The target was a BON domain-containing protein from Paraburkholderia sp. BL10I2N1, possibly a single domain of the full protein. Its binding site was a largely helical surface bordered by loops, and the binder was an 81-residue minibinder. All structures and binding effects described here were computed, and none was measured.

Target sequence: MKCWRAAAGLFVMSASLHAQQTDTSATERKNWYNDPFLTLSHAMADCPLPLGPLMTKVQMEDDAHYRVERGTTCWLAHKCTKPNSYMYDAPIADAIHAQFKDAKGLDGTSIWITVQRRFVYAEGCAPASFDAHALQQRLEAVPDVEQVFMRVTTDRHAPLPYKTLAAPE

Starting binder sequence: MREPFYERYFKALVAALEEAKRTGDEEVYKHLDILEFAALVYFKGEMKRPEYKGDPRVRERMEQLEKLFKEVREDYKRRRR

A model of the two together, with the target as the first chain:
Amino acid sequence: MKCWRAAAGLFVMSASLHAQQTDTSATERKNWYNDPFLTLSHAMADCPLPLGPLMTKVQMEDDAHYRVERGTTCWLAHKCTKPNSYMYDAPIADAIHAQFKDAKGLDGTSIWITVQRRFVYAEGCAPASFDAHALQQRLEAVPDVEQVFMRVTTDRHAPLPYKTLAAPE
Amino acid sequence: MREPFYERYFKALVAALEEAKRTGDEEVYKHLDILEFAALVYFKGEMKRPEYKGDPRVRERMEQLEKLFKEVREDYKRRRR
């Protein structure tokens, strides 16, 4: 009877070998859909770069279904003129790039923008004097922007309000 | 009236590509590779779903889009001559 318990330990070793067979390219992150990712400012060298639109292949494949379904909702509801709301993102990013070319109002900050499905994600770090409402209002005024998500910290000791390569979860 | 979602997506994308071809929209032309990539990943996923197994229509829509993307690229080249 006790001899059969020793065989159970070998199954644990097999599980380790199974994990080693995992394709490491499956964990590689890319901007598969070329969603716009902009640097507005980069004065804070220790502010971590956001994950932004980077995703694994599995996440990209799952996102294709969601992206297509959610992207057509606006058109099917007769609320927009393009058949997929992701088609607005490049013009939105161009407008943001042009508006913030001189980084006015962003002194001492490191801020990045991701545009996806007419949503604008502002992510980064700023000094305590930073006026987050002013930035949000400027971004909301860009044509075709549906919503702005402000994820900029003024406290470098608090957990970051955005994902990075080191903490992608 | 309960049209499958892939048909509604197909119609939406066709309308966008035909409009771009009609107007010569350079921003659409710059992003044709991404638009086609997203469509192909989506339709390949849909063809694997049990409810569409053995149904040629999902593949037919994907092939129609591939042809349309080719036509749009050719039209862009002609406009730039």

In the starting model, binder helix 1 lay along target Val68, Glu69, Thr72, Trp75 and Pro83. Helix 2 covered target Trp32, Tyr33, Asn34 and Met87, as well as the helical stretch from Met60 to Val68. Each mutant was compared with the parent sequence, meaning the best design up to that point. Mutations always refer to the binder.

## Mutant 1: A16G

Following A16G, the complex was predicted to be less stable. Binder Ala16, in helix 1, had packed against target Pro83, whereas glycine only grazed Pro83 and Trp75. Removing the methyl group probably cost both nonpolar contact and helix stability.

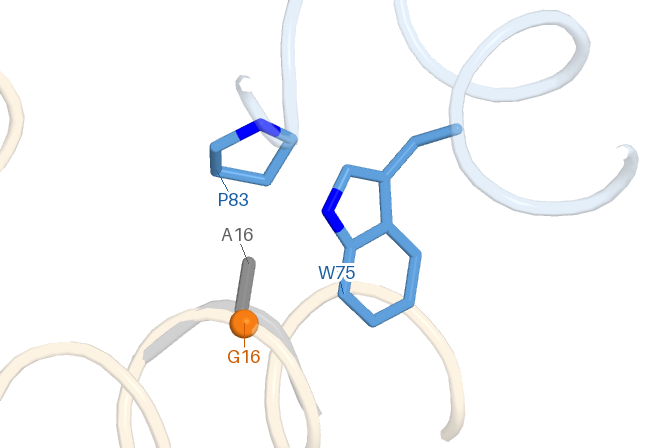
A16G near target Trp75 and Pro83, with the old binder laid onto the new pose, the old side chain in gray, the new residue in orange and target residues in blue. In every panel, a dashed line is a polar contact in that particular model; the discussion ignores those that don't recur across predictions.

## Mutant 2: V28R

With V28R, the predicted affinity fell. Binder Val28, in helix 2, had been in marginal contact with target Met87, and arginine merely brushed Trp75 and Thr81. Such faint contacts did not explain the loss.

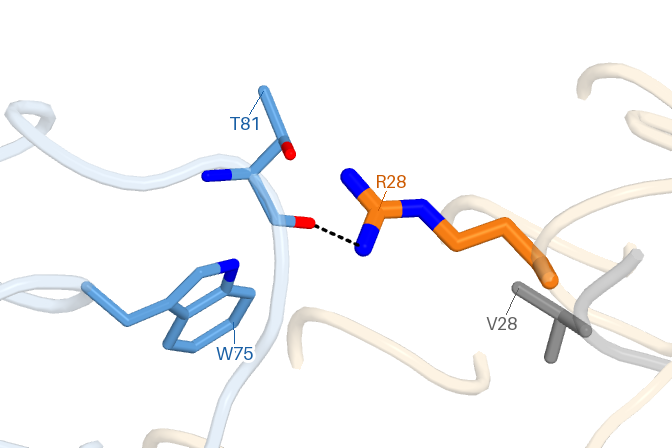
V28R near target Trp75 and Thr81, with the old binder laid onto the new pose.

## Mutant 3: F5W

F5W worsened the computed affinity. Binder Phe5, in helix 1, had rested on target Val68, Glu69 and Thr72. Tryptophan exchanged Val68 for Leu76, and binder Glu27 gained a salt bridge to target Lys82. The larger ring may have fitted this surface less well.

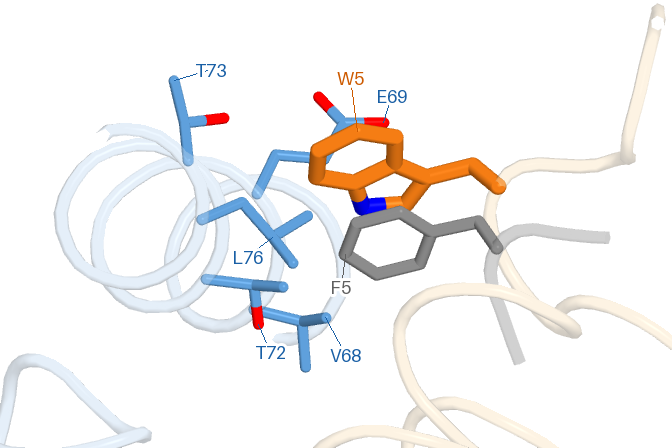
F5W beside target Val68, Glu69, Thr72, Thr73 and Leu76.

## Mutant 4: A16V/E27H/I34L/E46H

Against the parent sequence, A16V/E27H/I34L/E46H lost heavily on predicted affinity. In the parent, binder Ala16 had contacted target Pro83, Ile34 had lain against target Tyr33 and Asn34, and Glu46 had hydrogen-bonded to target His65, while Glu27 had no stable partner. The mutant could not be placed reliably on the target, so its contacts and the cause of the loss remained unknown.

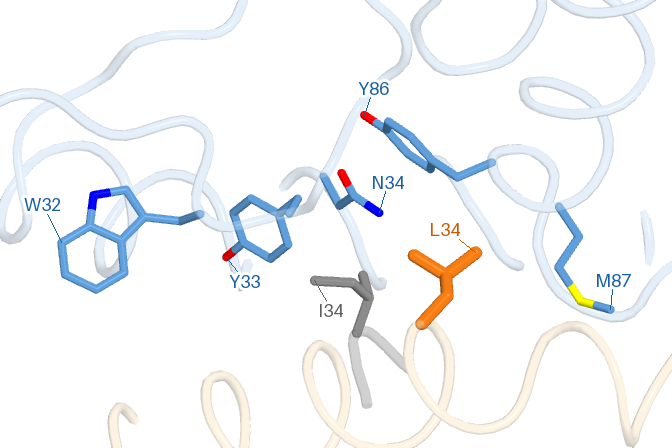
I34L near target Trp32, Tyr33, Asn34, Tyr86 and Met87.

## Mutant 5: F5W/E27K/V41W/Y42I

According to the model, F5W/E27K/V41W/Y42I likely diminished binding greatly. Again, no trustworthy binding mode emerged. Binder Val41 had sat against target Met60, Glu61 and Ala64, and Tyr42 against His65 and Val68. Tryptophan at 41 could have crowded that helical surface, but F5W was already unfavorable alone, and the effects could not be separated.

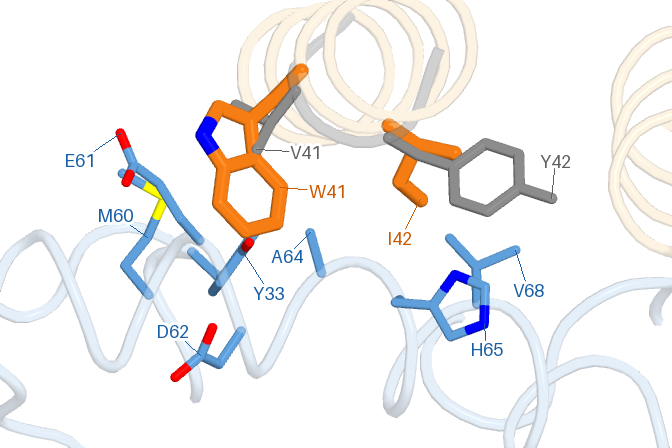
V41W and Y42I laid onto the earlier design's pose, near target Tyr33, Met60, Glu61, Ala64, His65 and Val68.

## Mutant 6: A16L/I34M/A38M/V41T

Following A16L/I34M/A38M/V41T, the modelled complex was much more stable. Binder Leu16 reached target Trp75 as well as Pro83, and Met38 added target Asn84 to the Tyr33 contact made by alanine. Met34 kept target Tyr33 but not Asn34, and Thr41 kept Ala64 but not Met60 or Glu61. The binder shifted, bringing its Tyr9 onto target Trp75, its Leu35 onto Pro83 and its Glu27 into a salt bridge with Lys82.

Longer nonpolar side chains at 16 and 38 plausibly filled space that alanine had left open, although no mutation could be credited individually. This mutant became the parent sequence.

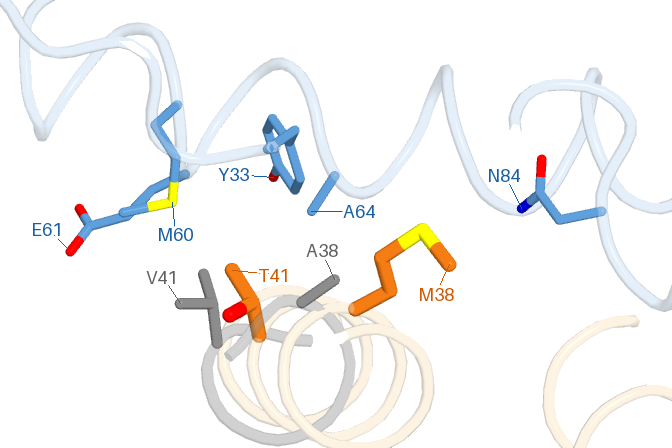
V41T and A38M with target Tyr33, Met60, Glu61, Ala64 and Asn84.

## Mutant 7: L16R

With L16R, the predicted affinity fell sharply. Binder Leu16 had packed against target Trp75 and Pro83. In a shifted pose, arginine retained Trp75 but left Pro83 for Leu76 and His78. Its long, charged side chain was probably a poor match for the nonpolar rings that leucine had covered.

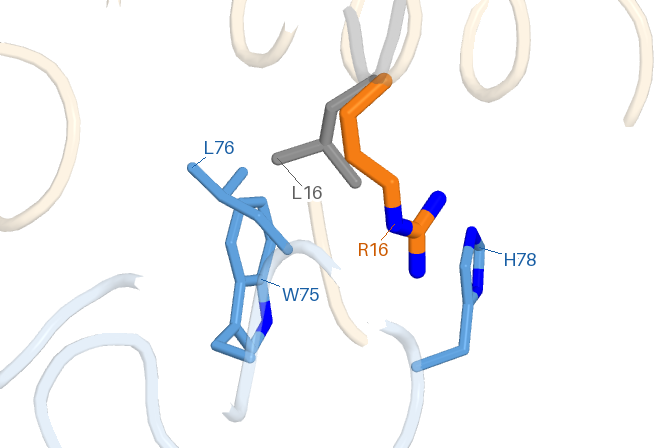
L16R with target Trp75, Leu76 and His78, the old binder laid onto the new pose.

## Mutant 8: F37E

F37E greatly worsened the computed affinity. Binder Phe37, in helix 2, had nestled against target Trp32, Tyr33 and Met60, whereas glutamate made no lasting contact. Binder Met38 also lost Tyr33, and a new hydrogen bond from binder Arg49 to target His65 did not compensate. This aromatic and sulfur-containing patch appeared to suit a hydrophobic ring far better than a carboxylate, which is costly to remove from water.

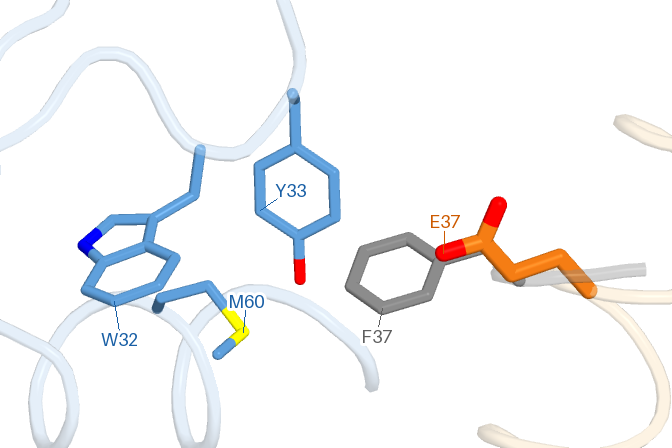
F37E beside target Trp32, Tyr33 and Met60.

## Mutant 9: L35P

Against the parent sequence, L35P lost on predicted affinity. Proline gave up the contact of binder Leu35 with target Pro83. Binder Tyr9, Glu27 and His31 also lost target Trp75, Lys82 and Met87, respectively, although Met38 gained Val68. Proline cannot donate a backbone hydrogen bond, so distortion of helix 2 may have spread the effect.

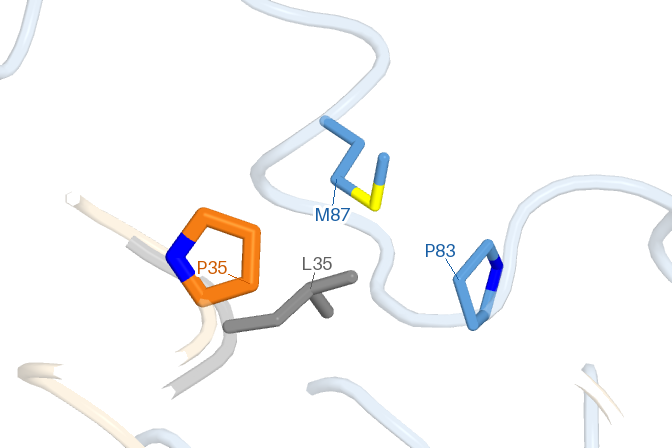
L35P near target Pro83 and Met87.

## Mutant 10: L35M

The model indicated that L35M likely enhanced binding. Methionine touched target Pro83 more lightly than leucine had, but nearby binder Met38 gained packing against target Val68. A flexible, helix-compatible side chain may have let this region settle more closely. The proline mutant had gained the same Val68 contact, however, so that contact alone did not account for the improvement. L35M was carried into the parent sequence.

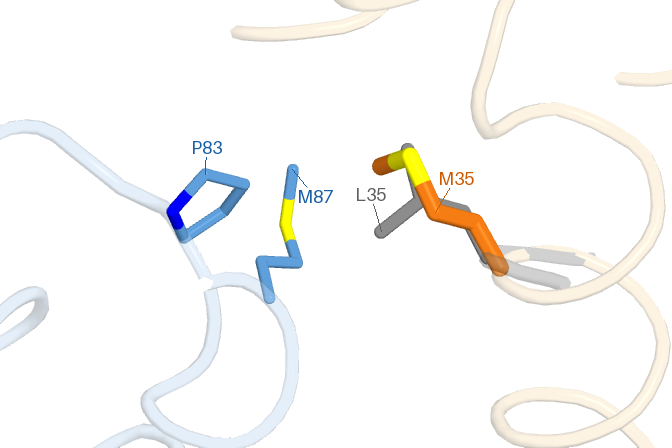
L35M near target Pro83 and Met87.

## Mutant 11: R81Q

Following R81Q, the complex was predicted to be about equally stable. Neither arginine nor glutamine at the binder's C-terminus engaged the target persistently, consistent with a position outside the interface. The parent sequence was retained.

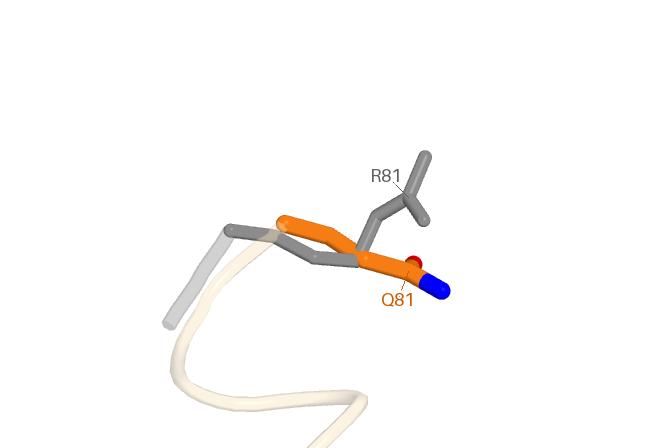
R81Q, with no target residue close enough to be drawn.

## Mutant 12: F5T/Y9Q/L16D/Y42A

With F5T/Y9Q/L16D/Y42A, the modelled affinity fell. Binder Thr5 lost the contacts that phenylalanine had made in the parent with target Glu69 and Leu76, and Gln9 kept Val68 but not Thr72. Asp16 left Trp75 and Pro83 to hydrogen-bond with Thr72, while Ala42 kept Ala64 but lost His65 and Val68. The binder moved and formed other contacts, including its Glu19 with target Trp75. These apparently did not make up for the large hydrophobic side chains removed together.

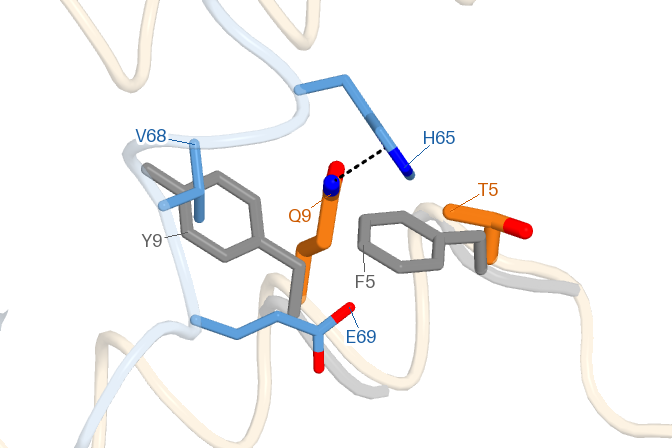
Y9Q and F5T near target His65, Val68 and Glu69, with the old binder laid onto the new pose.

## Mutant 13: F5D/L13A/L16F/Y42H

F5D/L13A/L16F/Y42H worsened the predicted affinity. Binder Asp5 no longer engaged target Glu69 or Leu76, and Ala13 lost leucine's faint contact with Trp75. Phe16 preserved packing on Trp75 and Pro83, while His42 held His65 and Val68 but not Ala64. As the pose changed, binder Ala12 lost Trp75 and Met38 lost Val68. Repulsion between Asp5 and target Glu69 was one possible contributor, but it was not tested alone.

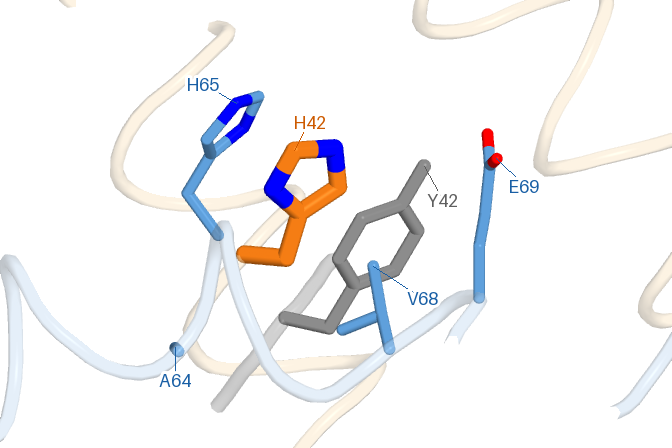
Y42H with target Ala64, His65, Val68 and Glu69.

## Mutant 14: H31N

Against the parent sequence, H31N roughly tied on computed affinity. Asparagine packed on target Met87 as histidine had, suggesting that this helix 2 contact did not require the imidazole ring. The mutation was not carried forward.

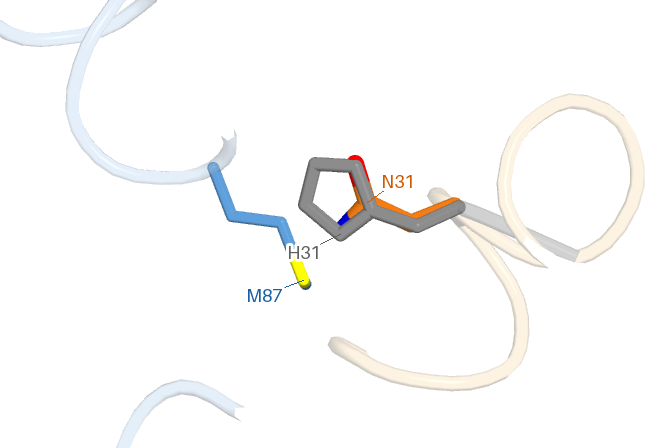
H31N beside target Met87.

## Mutant 15: R8E/L16F/F37E/Y42F

According to the model, R8E/L16F/F37E/Y42F likely weakened binding substantially. Binder position 8 still only skimmed target Leu76, Phe16 maintained Trp75 and Pro83, and Phe42 kept His65 and Val68 while losing Ala64. Glu37 again abandoned target Trp32, Tyr33 and Met60. Because F37E alone had caused a large predicted loss in the previous parent, it was the likeliest cause here.

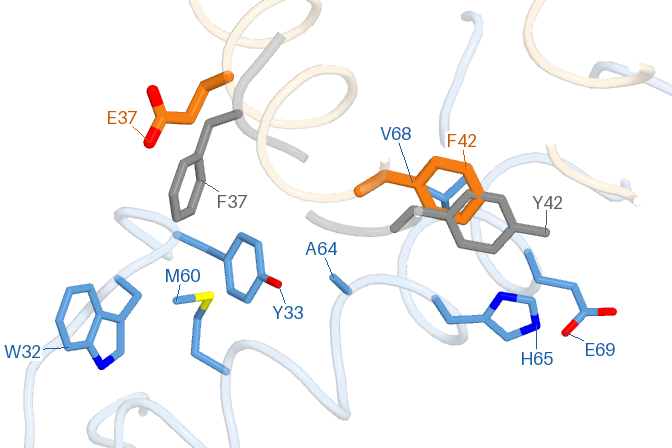
Y42F and F37E with target Trp32, Tyr33, Met60, Ala64, His65, Val68 and Glu69.

## Mutant 16: Y42K

Following Y42K, the modelled complex was much less stable. Binder Tyr42 had spanned target Ala64, His65 and Val68, whereas lysine contacted only His65. The binder shifted, and its Phe5, Tyr9 and Ala12 lost target Leu76, Thr72 and Trp75, respectively, while its Glu19 and Asp25 moved onto Trp75. Mutant 12 had lost less despite carrying alanine here, so lysine's charge on this partly nonpolar surface may have mattered in addition to the missing ring.

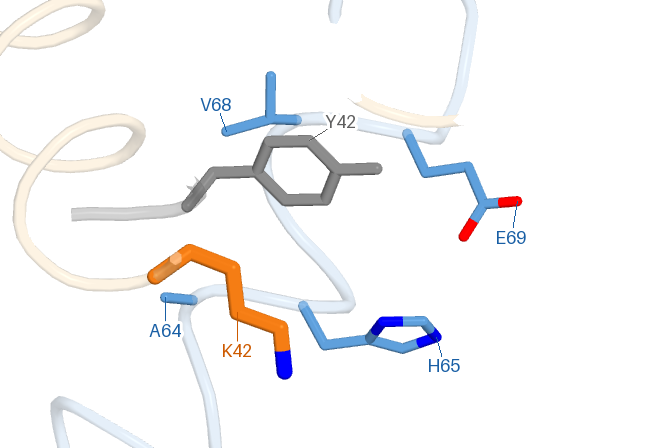
Y42K with target Ala64, His65, Val68 and Glu69.

## Mutant 17: A12G

With A12G, the predicted affinity stayed about where it was. Binder Ala12 had packed on target Trp75, and glycine came only loosely against Trp75 and Leu76. The methyl group therefore seemed to contribute little. The parent sequence was kept.

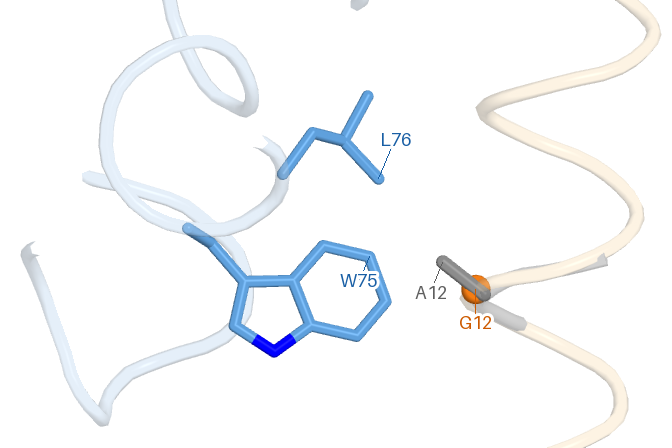
A12G near target Trp75 and Leu76.

## Mutant 18: F5M/A12R/L16A/E46R

F5M/A12R/L16A/E46R greatly worsened the computed affinity. Binder Met5 lost target Glu69 and Leu76, Arg12 traded Trp75 for a salt bridge to Glu69, and Ala16 kept Trp75 but lost Pro83. Arg46 removed a like-charge pairing with target Glu69, but also the hydrogen bond to His65. In the altered pose, binder Tyr9 moved from Thr72 to His65 and Glu69, Phe37 lost Trp32, and Met38 lost Val68. Better charge matching apparently did not offset the disrupted packing, though individual contributions were unresolved.

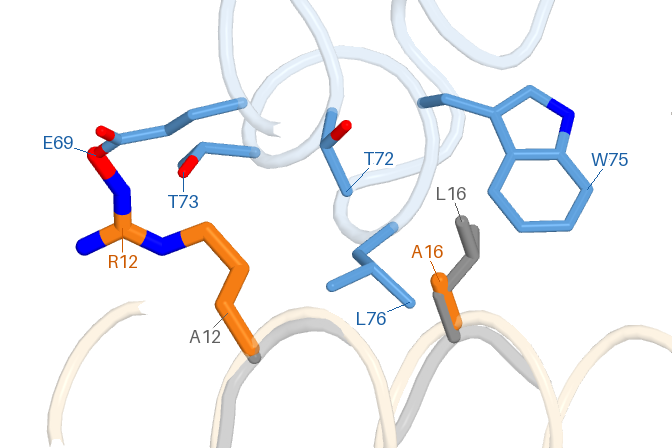
A12R and L16A near target Glu69, Thr72, Thr73, Trp75 and Leu76, with the old binder laid onto the new pose.

## Final design

The best design was mutant 10, which carried A16L/I34M/L35M/A38M/V41T relative to the start. It was predicted to bind far better than the starting design, and its interface was modelled with confidence.

Final binder sequence: MREPFYERYFKALVALLEEAKRTGDEEVYKHLDMMEFMALTYFKGEMKRPEYKGDPRVRERMEQLEKLFKEVREDYKRRRR

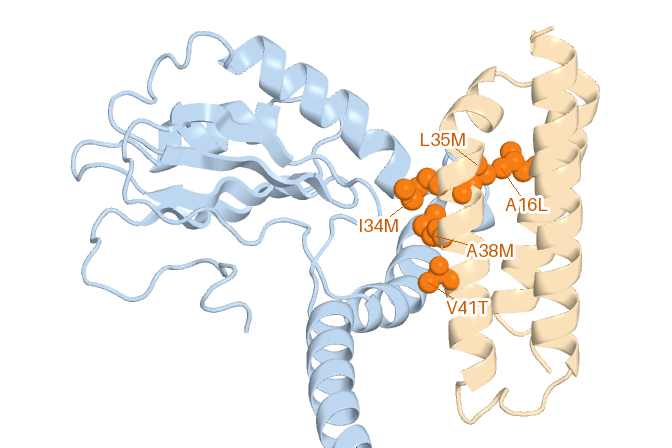
The final complex, with the target in pale blue, the binder in pale orange and side chains that differ from the start as orange spheres.

## What the predictions favored

The predictions favored broad hydrophobic packing from both binder helices. Single mutations most strongly supported Phe37 against target Trp32, Tyr33 and Met60; Tyr42 across Ala64, His65 and Val68; and Leu16 on Trp75 and Pro83. Methionine was preferred to leucine at binder position 35 and, in the starting design, phenylalanine to tryptophan at position 5.

Binder Met34 on target Tyr33, Met38 among Tyr33, Arg67, Val68 and Asn84, and Thr41 on Ala64 were supported only as a group with Leu16. Binder Tyr9 on target Val68 and Thr72, the Glu27 salt bridge to Lys82 and the Glu46 hydrogen bond to His65 were also present, but none was probed alone. Binder positions 12, 31 and 81 tolerated the single mutations tried.

The predictions argued against charged side chains at binder positions 16, 37 and 42, glycine at 16, arginine at 28 and proline within helix 2. Overall, they favored aromatic rings at 37 and 42 and a sizeable nonpolar side chain at 16, and new polar contacts did not compensate when that packing was lost.